The surface this antibody Fv covers on 8-oxo-dGTP diphosphatase from Alteromonadaceae is a stretch of beta sheet and the end of the neighbouring C-terminal helix. It offers nonpolar side chains, exposed backbone and scattered charges. All structures and binding effects described here are computed, not measured.

Target: MANLAKHVQVAVGVITRNDQFFVCRRRAHQHQGNKWEFPGGKIDLDESPEHALRRELSEEIGIIARAYFHLLNLDFSYPDKKVSLHVFVVSDFSGEAYGAEGQESKWVGFNDLLSLDFPDANRTIIEKLALIRG

Starting binder: VH: EVQLVQSGAEVKKPGASVKVSCKASGYTFTFGPIHWVRQAPGQGLEWIGGIVGGTRMRFYRRKFQGRVTMTADTSTSTVYMELSSLRSEDTAVYYCARQIMSPEPEWYWGQGTLVTVSS VL: DVQVTQSPSSLSASVGDRVTITCRSSESSDSNNFYNYISWYLHKPGKAPQLLIYEASKRASGVPDRFSGSGSGTDFTLTISSLQPEDFATYYCQQYDGPTYTFGQGTKVEIK

A model of the two together, with the target as the first chain:
Amino acid sequence: MANLAKHVQVAVGVITRNDQFFVCRRRAHQHQGNKWEFPGGKIDLDESPEHALRRELSEEIGIIARAYFHLLNLDFSYPDKKVSLHVFVVSDFSGEAYGAEGQESKWVGFNDLLSLDFPDANRTIIEKLALIRG
Amino acid sequence: EVQLVQSGAEVKKPGASVKVSCKASGYTFTFGPIHWVRQAPGQGLEWIGGIVGGTRMRFYRRKFQGRVTMTADTSTSTVYMELSSLRSEDTAVYYCARQIMSPEPEWYWGQGTLVTVSS
Amino acid sequence: DVQVTQSPSSLSASVGDRVTITCRSSESSDSNNFYNYISWYLHKPGKAPQLLIYEASKRASGVPDRFSGSGSGTDFTLTISSLQPEDFATYYCQQYDGPTYTFGQGTKVEIK
């Protein structure tokens, strides 16, 4: 029979403060390397998307999320896997965001966000952000 | 400890507008979403929408789209909810609330504002 | 918009009874169905709602073991294993379908 596709669940954080957004750089050797992305990571087995969000943000960018809301879910199919993104906006957190795993990272305004090179999945997130920013 | 203090009770006629304020203290106001929830007499709780202070983000329940506007004044740490084209069924106690999600969900509620719509 | 329906709307019970309240979601929005985002609240007149259960089954800090939540998909249940005098209140389920919140109509639990 044909190969079975893997299905990966990912929590993604749109970190915002003062109408700016925190973004990280994908490593050059990764799939779609050197593109920008919102921080996040895999949801573990039997882990809720919110728990994964809090855990990944602490590990990757050194913050403790205090208030956030779910923005959207996205499903994408690639030749070898299916990915489901659980996307949250995180507006209240303690700590200062930085690349805690050594990754390049920065705060950008919304207009600069539009000009950065993101994977296609992340462009849908940016479009949704535009809608709720009215 | 977050404190949310709302403006006083209002009596309005059908067709008018009401603007309820919610002043926050005890945290950095501009970072957290503030939600609005109402409870009509003898009814349950109804979420209206929310605003993320310090950003341009607003989100409204579809039922209220077009009649509700939420704004924030960061210099006074105050959010506002304005509801227009009032009807008698809009009579309710209106609450602002802030939710903290970590380590677990917790809501901090304002004291409520009674809005009465009558001819 | 997502619709959330609780059942029953009211019930009478005695101290010590097992009480079960159900919550059903319509799942009709653009947003994903997040059944693990169901929360249960206890509400008494003149007081703020108290969180009992979050993420369908996780008990909030300080909430007694007699409260439990279960369910998945569109159907969720709050169970009080042995009703105590302080448990006579109105209970709400709440579905979070970000960024929106939808409350059930409430279930009033009254002393028999």

Numbering runs sequentially along each chain. Binder residues are marked heavy-chain or light-chain, and unmarked residues belong to the target.

At the start, heavy-chain Met57 lies against Phe21, Phe69, Val89 and Ile132. Heavy-chain Val52, heavy-chain Phe59 and light-chain Pro99 also gather around Phe69, while light-chain Tyr37 and light-chain Tyr96 meet His70. Each candidate is built on the current lead, initially this design, and compared with it.

With heavy-chain Arg58Pro and heavy-chain Arg98Leu in place, the binder is predicted to underperform the current lead. Heavy-chain Arg58, in CDR-H2, shares a backbone hydrogen bond with Ile132, whereas proline only brushes the helix end in a shifted pose. The CDR-H3 leucine gives up a faint contact with Asp92. The missing bond is a plausible cause, but the two swaps are not separated.

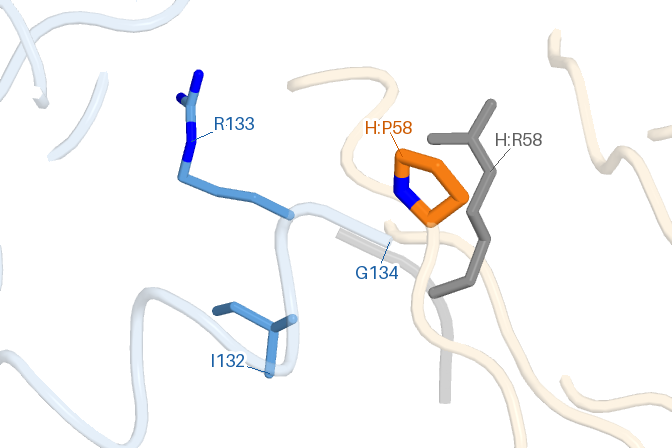
Heavy-chain Arg58Pro, with the old side chain gray, the new one orange, and target Ile132, Arg133 and Gly134 blue. In every panel, a dashed line is a polar contact in that particular model; the text follows the consensus of the predictions, so the two can differ.

Here is the call for heavy-chain Arg58Phe with light-chain Pro99Phe: predicted binding is down. The heavy-chain phenylalanine keeps the bond to Ile132 and adds contact with Gly134. The light-chain one, in CDR-L3, leaves Phe69 for Lys128, Leu131 and Ile132 as the pose moves. New contacts need not repay what they replace.

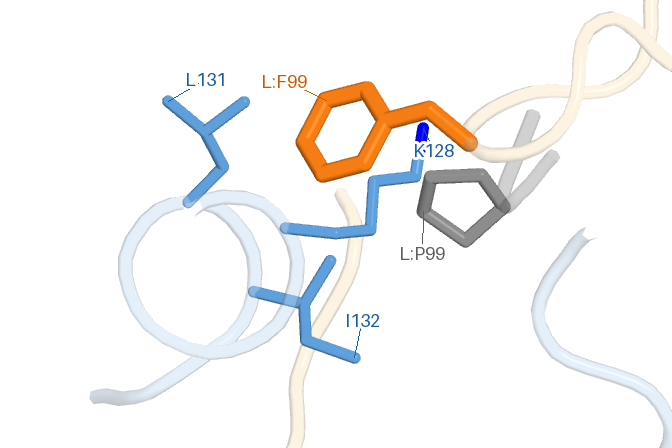
Light-chain Pro99Phe beside target Lys128, Leu131 and Ile132.

The binder is changed by heavy-chain Tyr27Thr and heavy-chain Arg58Pro. What follows for modelled binding is severe impairment. Heavy-chain Tyr27, in CDR-H1, has no stable target contact, while the proline again replaces the residue bonded to Ile132. This candidate cannot be placed reliably, so contacts cannot explain the size of the drop.

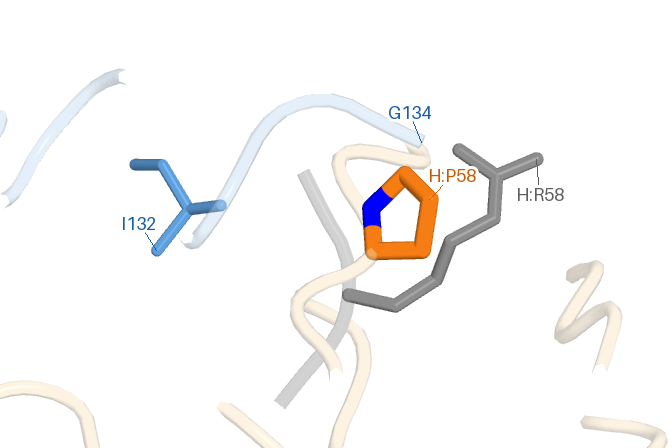
Heavy-chain Arg58Pro with target Ile132 and Gly134.

Carrying heavy-chain Gly54Leu and heavy-chain Arg56Gly, the binder is expected to bind the target far less readily. The pose shifts, the leucine reaches Asp92, and the arginine's contact with Arg133 disappears. Removing that like-charge pairing might seem helpful, but it also removes packing. Glycine permits unusual backbone angles, so relocating it may also distort CDR-H2.

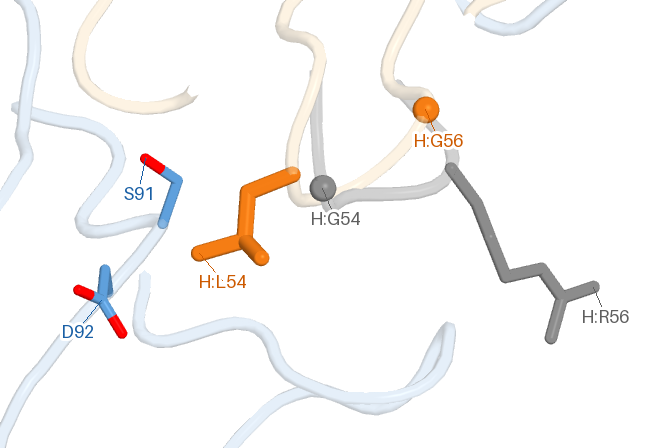
Heavy-chain Gly54Leu and Arg56Gly near target Ser91 and Asp92.

Introducing light-chain Pro99Ala lowers the binder's predicted affinity. Proline rests on Phe69, but alanine merely grazes Leu71 and Lys128. Both a larger and a smaller replacement have now lost Phe69, suggesting that the proline ring supplies a useful fit or loop shape.

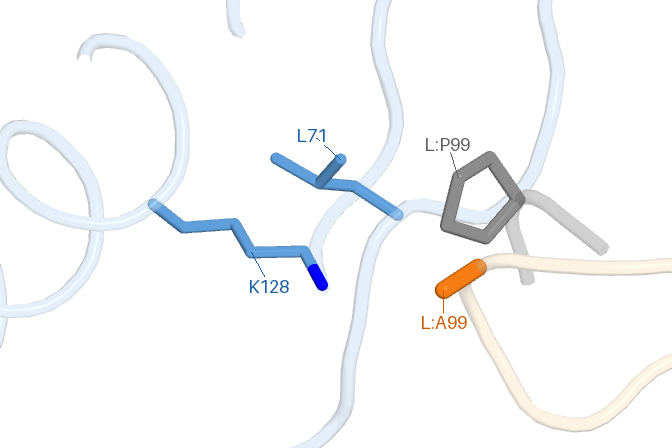
Light-chain Pro99Ala with target Leu71 and Lys128.

Consider heavy-chain Met57Asp, which greatly worsens computed binding. The flexible CDR-H2 methionine fits among Phe21, Phe69, Val89 and Ile132; with aspartate, no dependable pose emerges. The likely reason is that a short, charged side chain neither fills this nonpolar patch nor recovers the cost of shedding water.

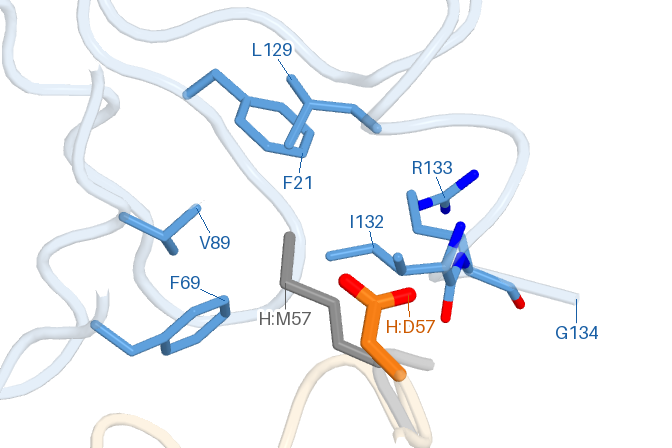
Heavy-chain Met57Asp overlaid on the earlier pose, near target Phe21, Phe69, Val89 and Ile132.

With heavy-chain Tyr27Phe in place, the binder is predicted to fall short of the current lead. Neither ring holds a lasting contact with the target, so the interface offers no explanation. The hydroxyl may help organize the antibody itself.

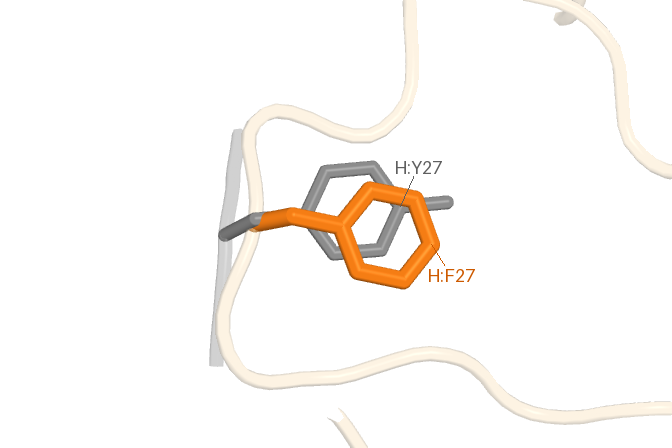
Heavy-chain Tyr27Phe, with no target residue near enough to draw.

For heavy-chain Met101Gln with light-chain Asn32Ser, the computed call is that binding is about flat. In CDR-H3, glutamine, like methionine, bonds to the Arg66 backbone and lies against Tyr68, though packing with Ala67 is lost. The CDR-L1 serine drops a marginal contact with Asn73. The pose shifts, but the main contacts have substitutes, which may explain the tie. Neither swap is kept.

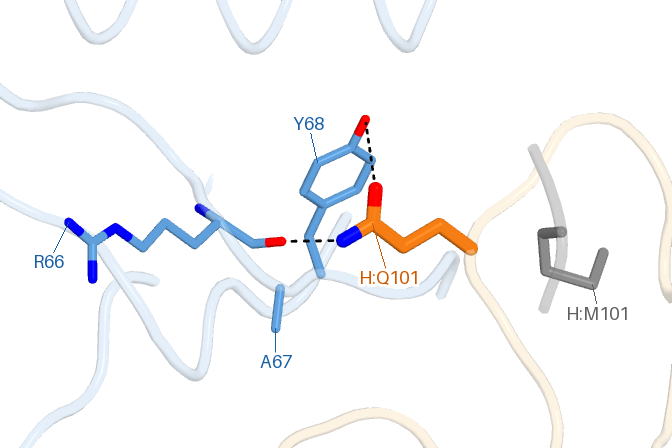
Heavy-chain Met101Gln beside target Arg66, Ala67 and Tyr68.

Swapping in heavy-chain Ile100Leu has essentially no net effect on predicted binding. This CDR-H3 isoleucine only skims Arg66, and leucine makes no persistent contact in the adjusted pose. There seems to be little at stake between these isomers, and the current lead stays.

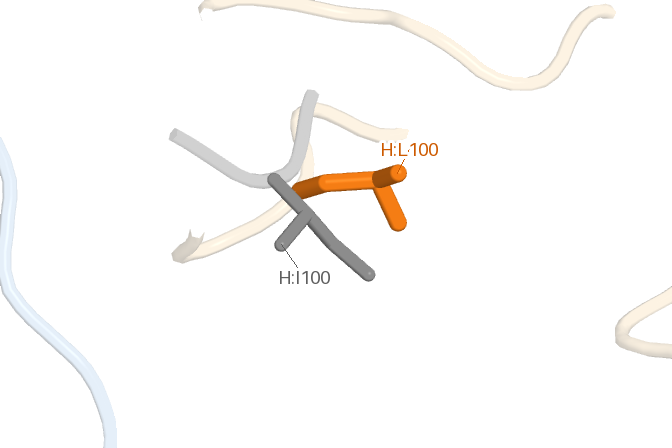
Heavy-chain Ile100Leu, with no target residue within drawing range.

Given light-chain Tyr37Val, the binder is modelled to bind much as before. The CDR-L1 tyrosine leans on His70, and the shorter valine loses that contact, so a visible contact may contribute little. The swap is not carried forward.

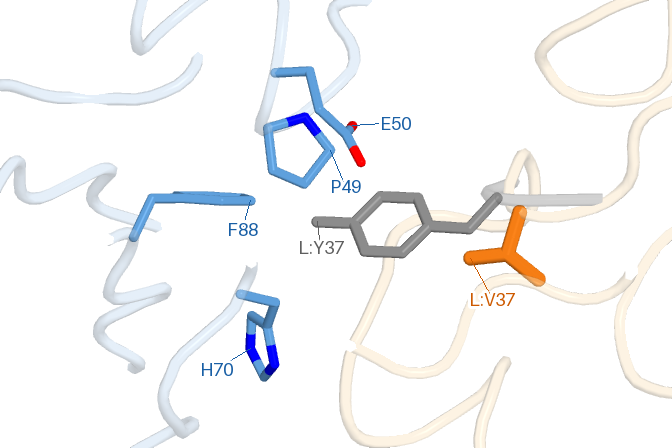
Light-chain Tyr37Val with target Pro49, Glu50, His70 and Phe88.

Introducing heavy-chain Val52Arg and light-chain Tyr96Lys sharply lowers expected affinity. The CDR-H2 valine touches Phe69, while the CDR-L3 tyrosine lies against His70 and bonds to its backbone. The candidate has no trustworthy pose. Long, positive side chains may suit either site poorly, but the pair cannot tell us which matters more.

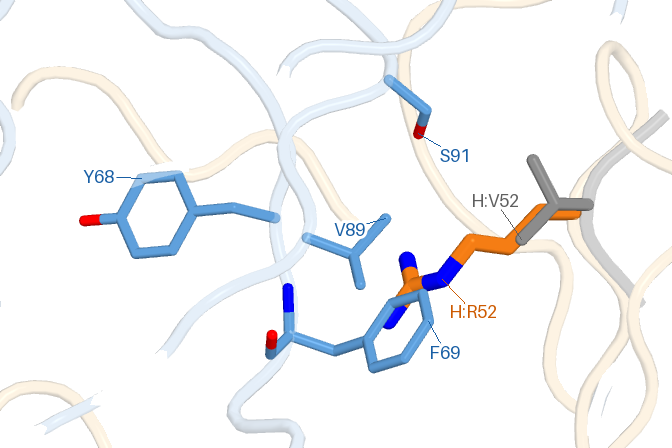
Heavy-chain Val52Arg overlaid on the earlier pose, near target Tyr68, Phe69, Val89 and Ser91.

Consider heavy-chain Phe31Tyr with heavy-chain Thr55Leu, which together worsen predicted binding. The CDR-H1 tyrosine preserves the backbone bond with Ser91 and the packing against Asp92. The CDR-H2 leucine firms up a faint contact with Thr16, while heavy-chain Arg56 loses its packing against Arg133. These small changes do not clearly explain the decline.

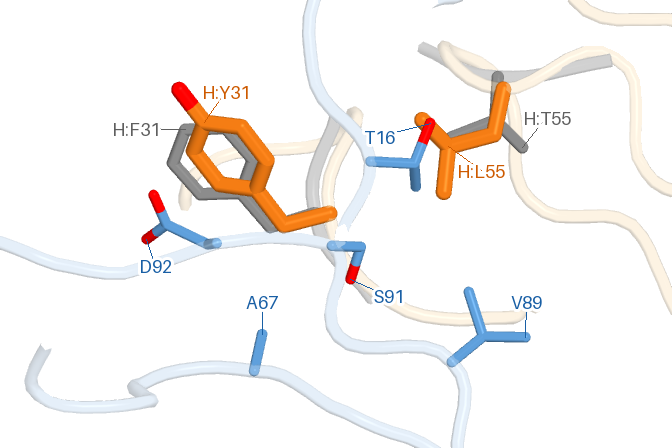
Heavy-chain Phe31Tyr and Thr55Leu near target Thr16, Ser91 and Asp92.

With heavy-chain Arg58Thr in place, the binder is computed to underperform the current lead. The backbone bond to Ile132 vanishes and the pose shifts; a new salt bridge from light-chain Asp97 to Lys128 apparently fails to compensate. Threonine, unlike proline, retains a backbone NH, so its branched side chain may instead disfavor the geometry that bond needs.

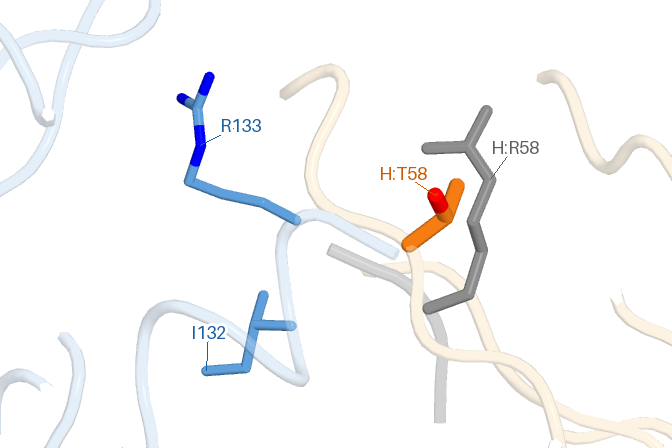
Heavy-chain Arg58Thr beside target Ile132 and Arg133.

Here is the call for heavy-chain Pro33Val with heavy-chain Met101Gln: predicted binding is up. The CDR-H1 proline hardly reaches Ala67 and Ser91, whereas valine joins the cluster on Phe69. Glutamine bonds to both Tyr68 and the Arg66 backbone. In the shifted pose, heavy-chain Ile100 gains a backbone bond with Tyr68, and heavy-chain Met57 reaches Leu129. Because the same glutamine appeared earlier in a neutral pair, valine is a tempting explanation, but no candidate isolates it. Both swaps enter the current lead.

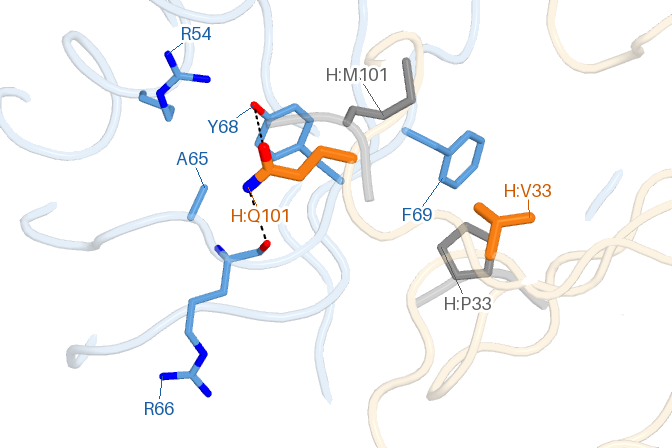
Heavy-chain Pro33Val and Met101Gln near target Arg66, Tyr68 and Phe69.

The binder is next changed by light-chain Tyr96Asp. What follows for modelled binding is a large enhancement. In the current lead, tyrosine bonds to both the backbone and side chain of His70; aspartate keeps the side-chain bond and the packing. The pose moves, and heavy-chain Phe31 engages Arg17, Ser91 and Asp92, although a salt bridge from heavy-chain Arg56 to Asp19 is among the losses. A compact carboxylate may partner histidine well and let the Fv settle differently, a reading compatible with the poor showing of the pair containing lysine here. The swap is kept.

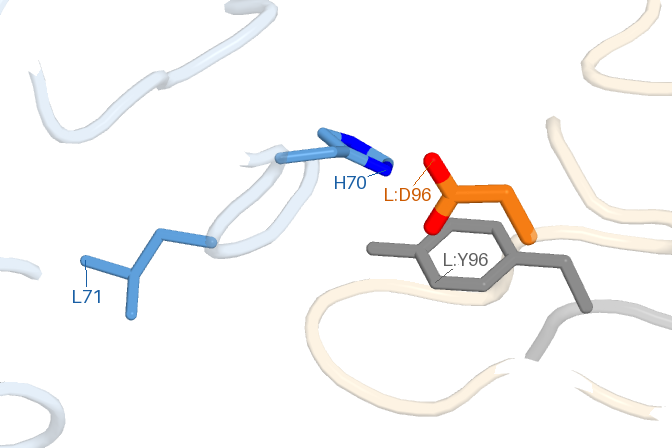
Light-chain Tyr96Asp beside target His70 and Leu71.

Carrying heavy-chain Met57Asp and light-chain Asp96Asn, the binder is predicted to bind far less readily. One swap again puts charge into the nonpolar patch, the other neutralizes the partner of His70, and no reliable pose results. The heavy-chain swap was very damaging alone, so this says little about asparagine.

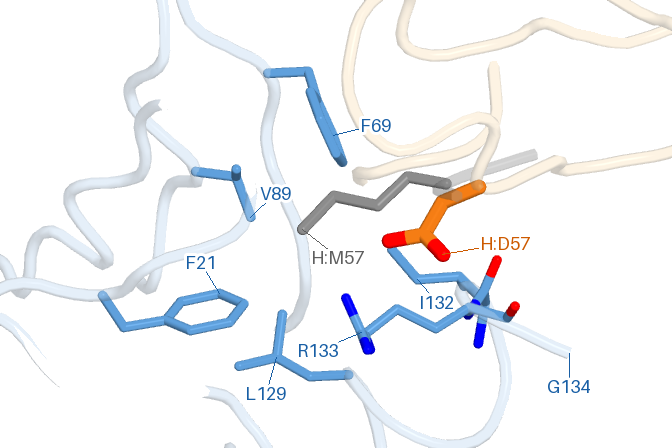
Heavy-chain Met57Asp superimposed on the earlier pose, with target Phe21, Phe69, Val89 and Ile132.

The best design overall carries heavy-chain Pro33Val, heavy-chain Met101Gln and light-chain Tyr96Asp. It has a confidently modelled interface and is predicted to bind far better than the start.

Final binder: VH: EVQLVQSGAEVKKPGASVKVSCKASGYTFTFGVIHWVRQAPGQGLEWIGGIVGGTRMRFYRRKFQGRVTMTADTSTSTVYMELSSLRSEDTAVYYCARQIQSPEPEWYWGQGTLVTVSS VL: DVQVTQSPSSLSASVGDRVTITCRSSESSDSNNFYNYISWYLHKPGKAPQLLIYEASKRASGVPDRFSGSGSGTDFTLTISSLQPEDFATYYCQQDDGPTYTFGQGTKVEIK

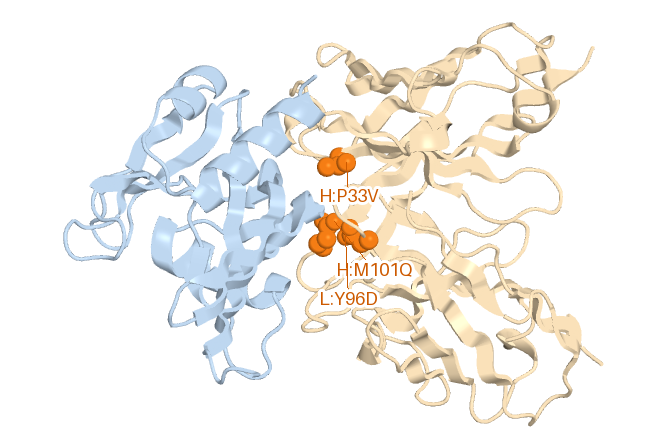
The final complex, with the target pale blue, the binder pale orange and the changed side chains as orange spheres.

The predictions favor a nonpolar cluster around Phe69: methionine at heavy-chain 57, supported by valines at heavy-chain 33 and 52, phenylalanine at heavy-chain 59 and proline at light-chain 99. Around it they favor well-placed hydrogen bonds, with light-chain Asp96 at His70, heavy-chain Gln101 along Arg66 and Tyr68, and the backbones of heavy-chain Arg58 and heavy-chain Phe31 at Ile132 and Ser91, respectively.

They disfavor aspartate in the nonpolar patch, proline or threonine at heavy-chain 58, and loss of heavy-chain Tyr27. Paired swaps also caution against positive charge at heavy-chain 52 and light-chain 96, and against relocating glycine in CDR-H2. Heavy-chain 100 and light-chain 37 each tolerate a swap in the starting design, but both engage the target more in the final one, so that freedom may not carry over.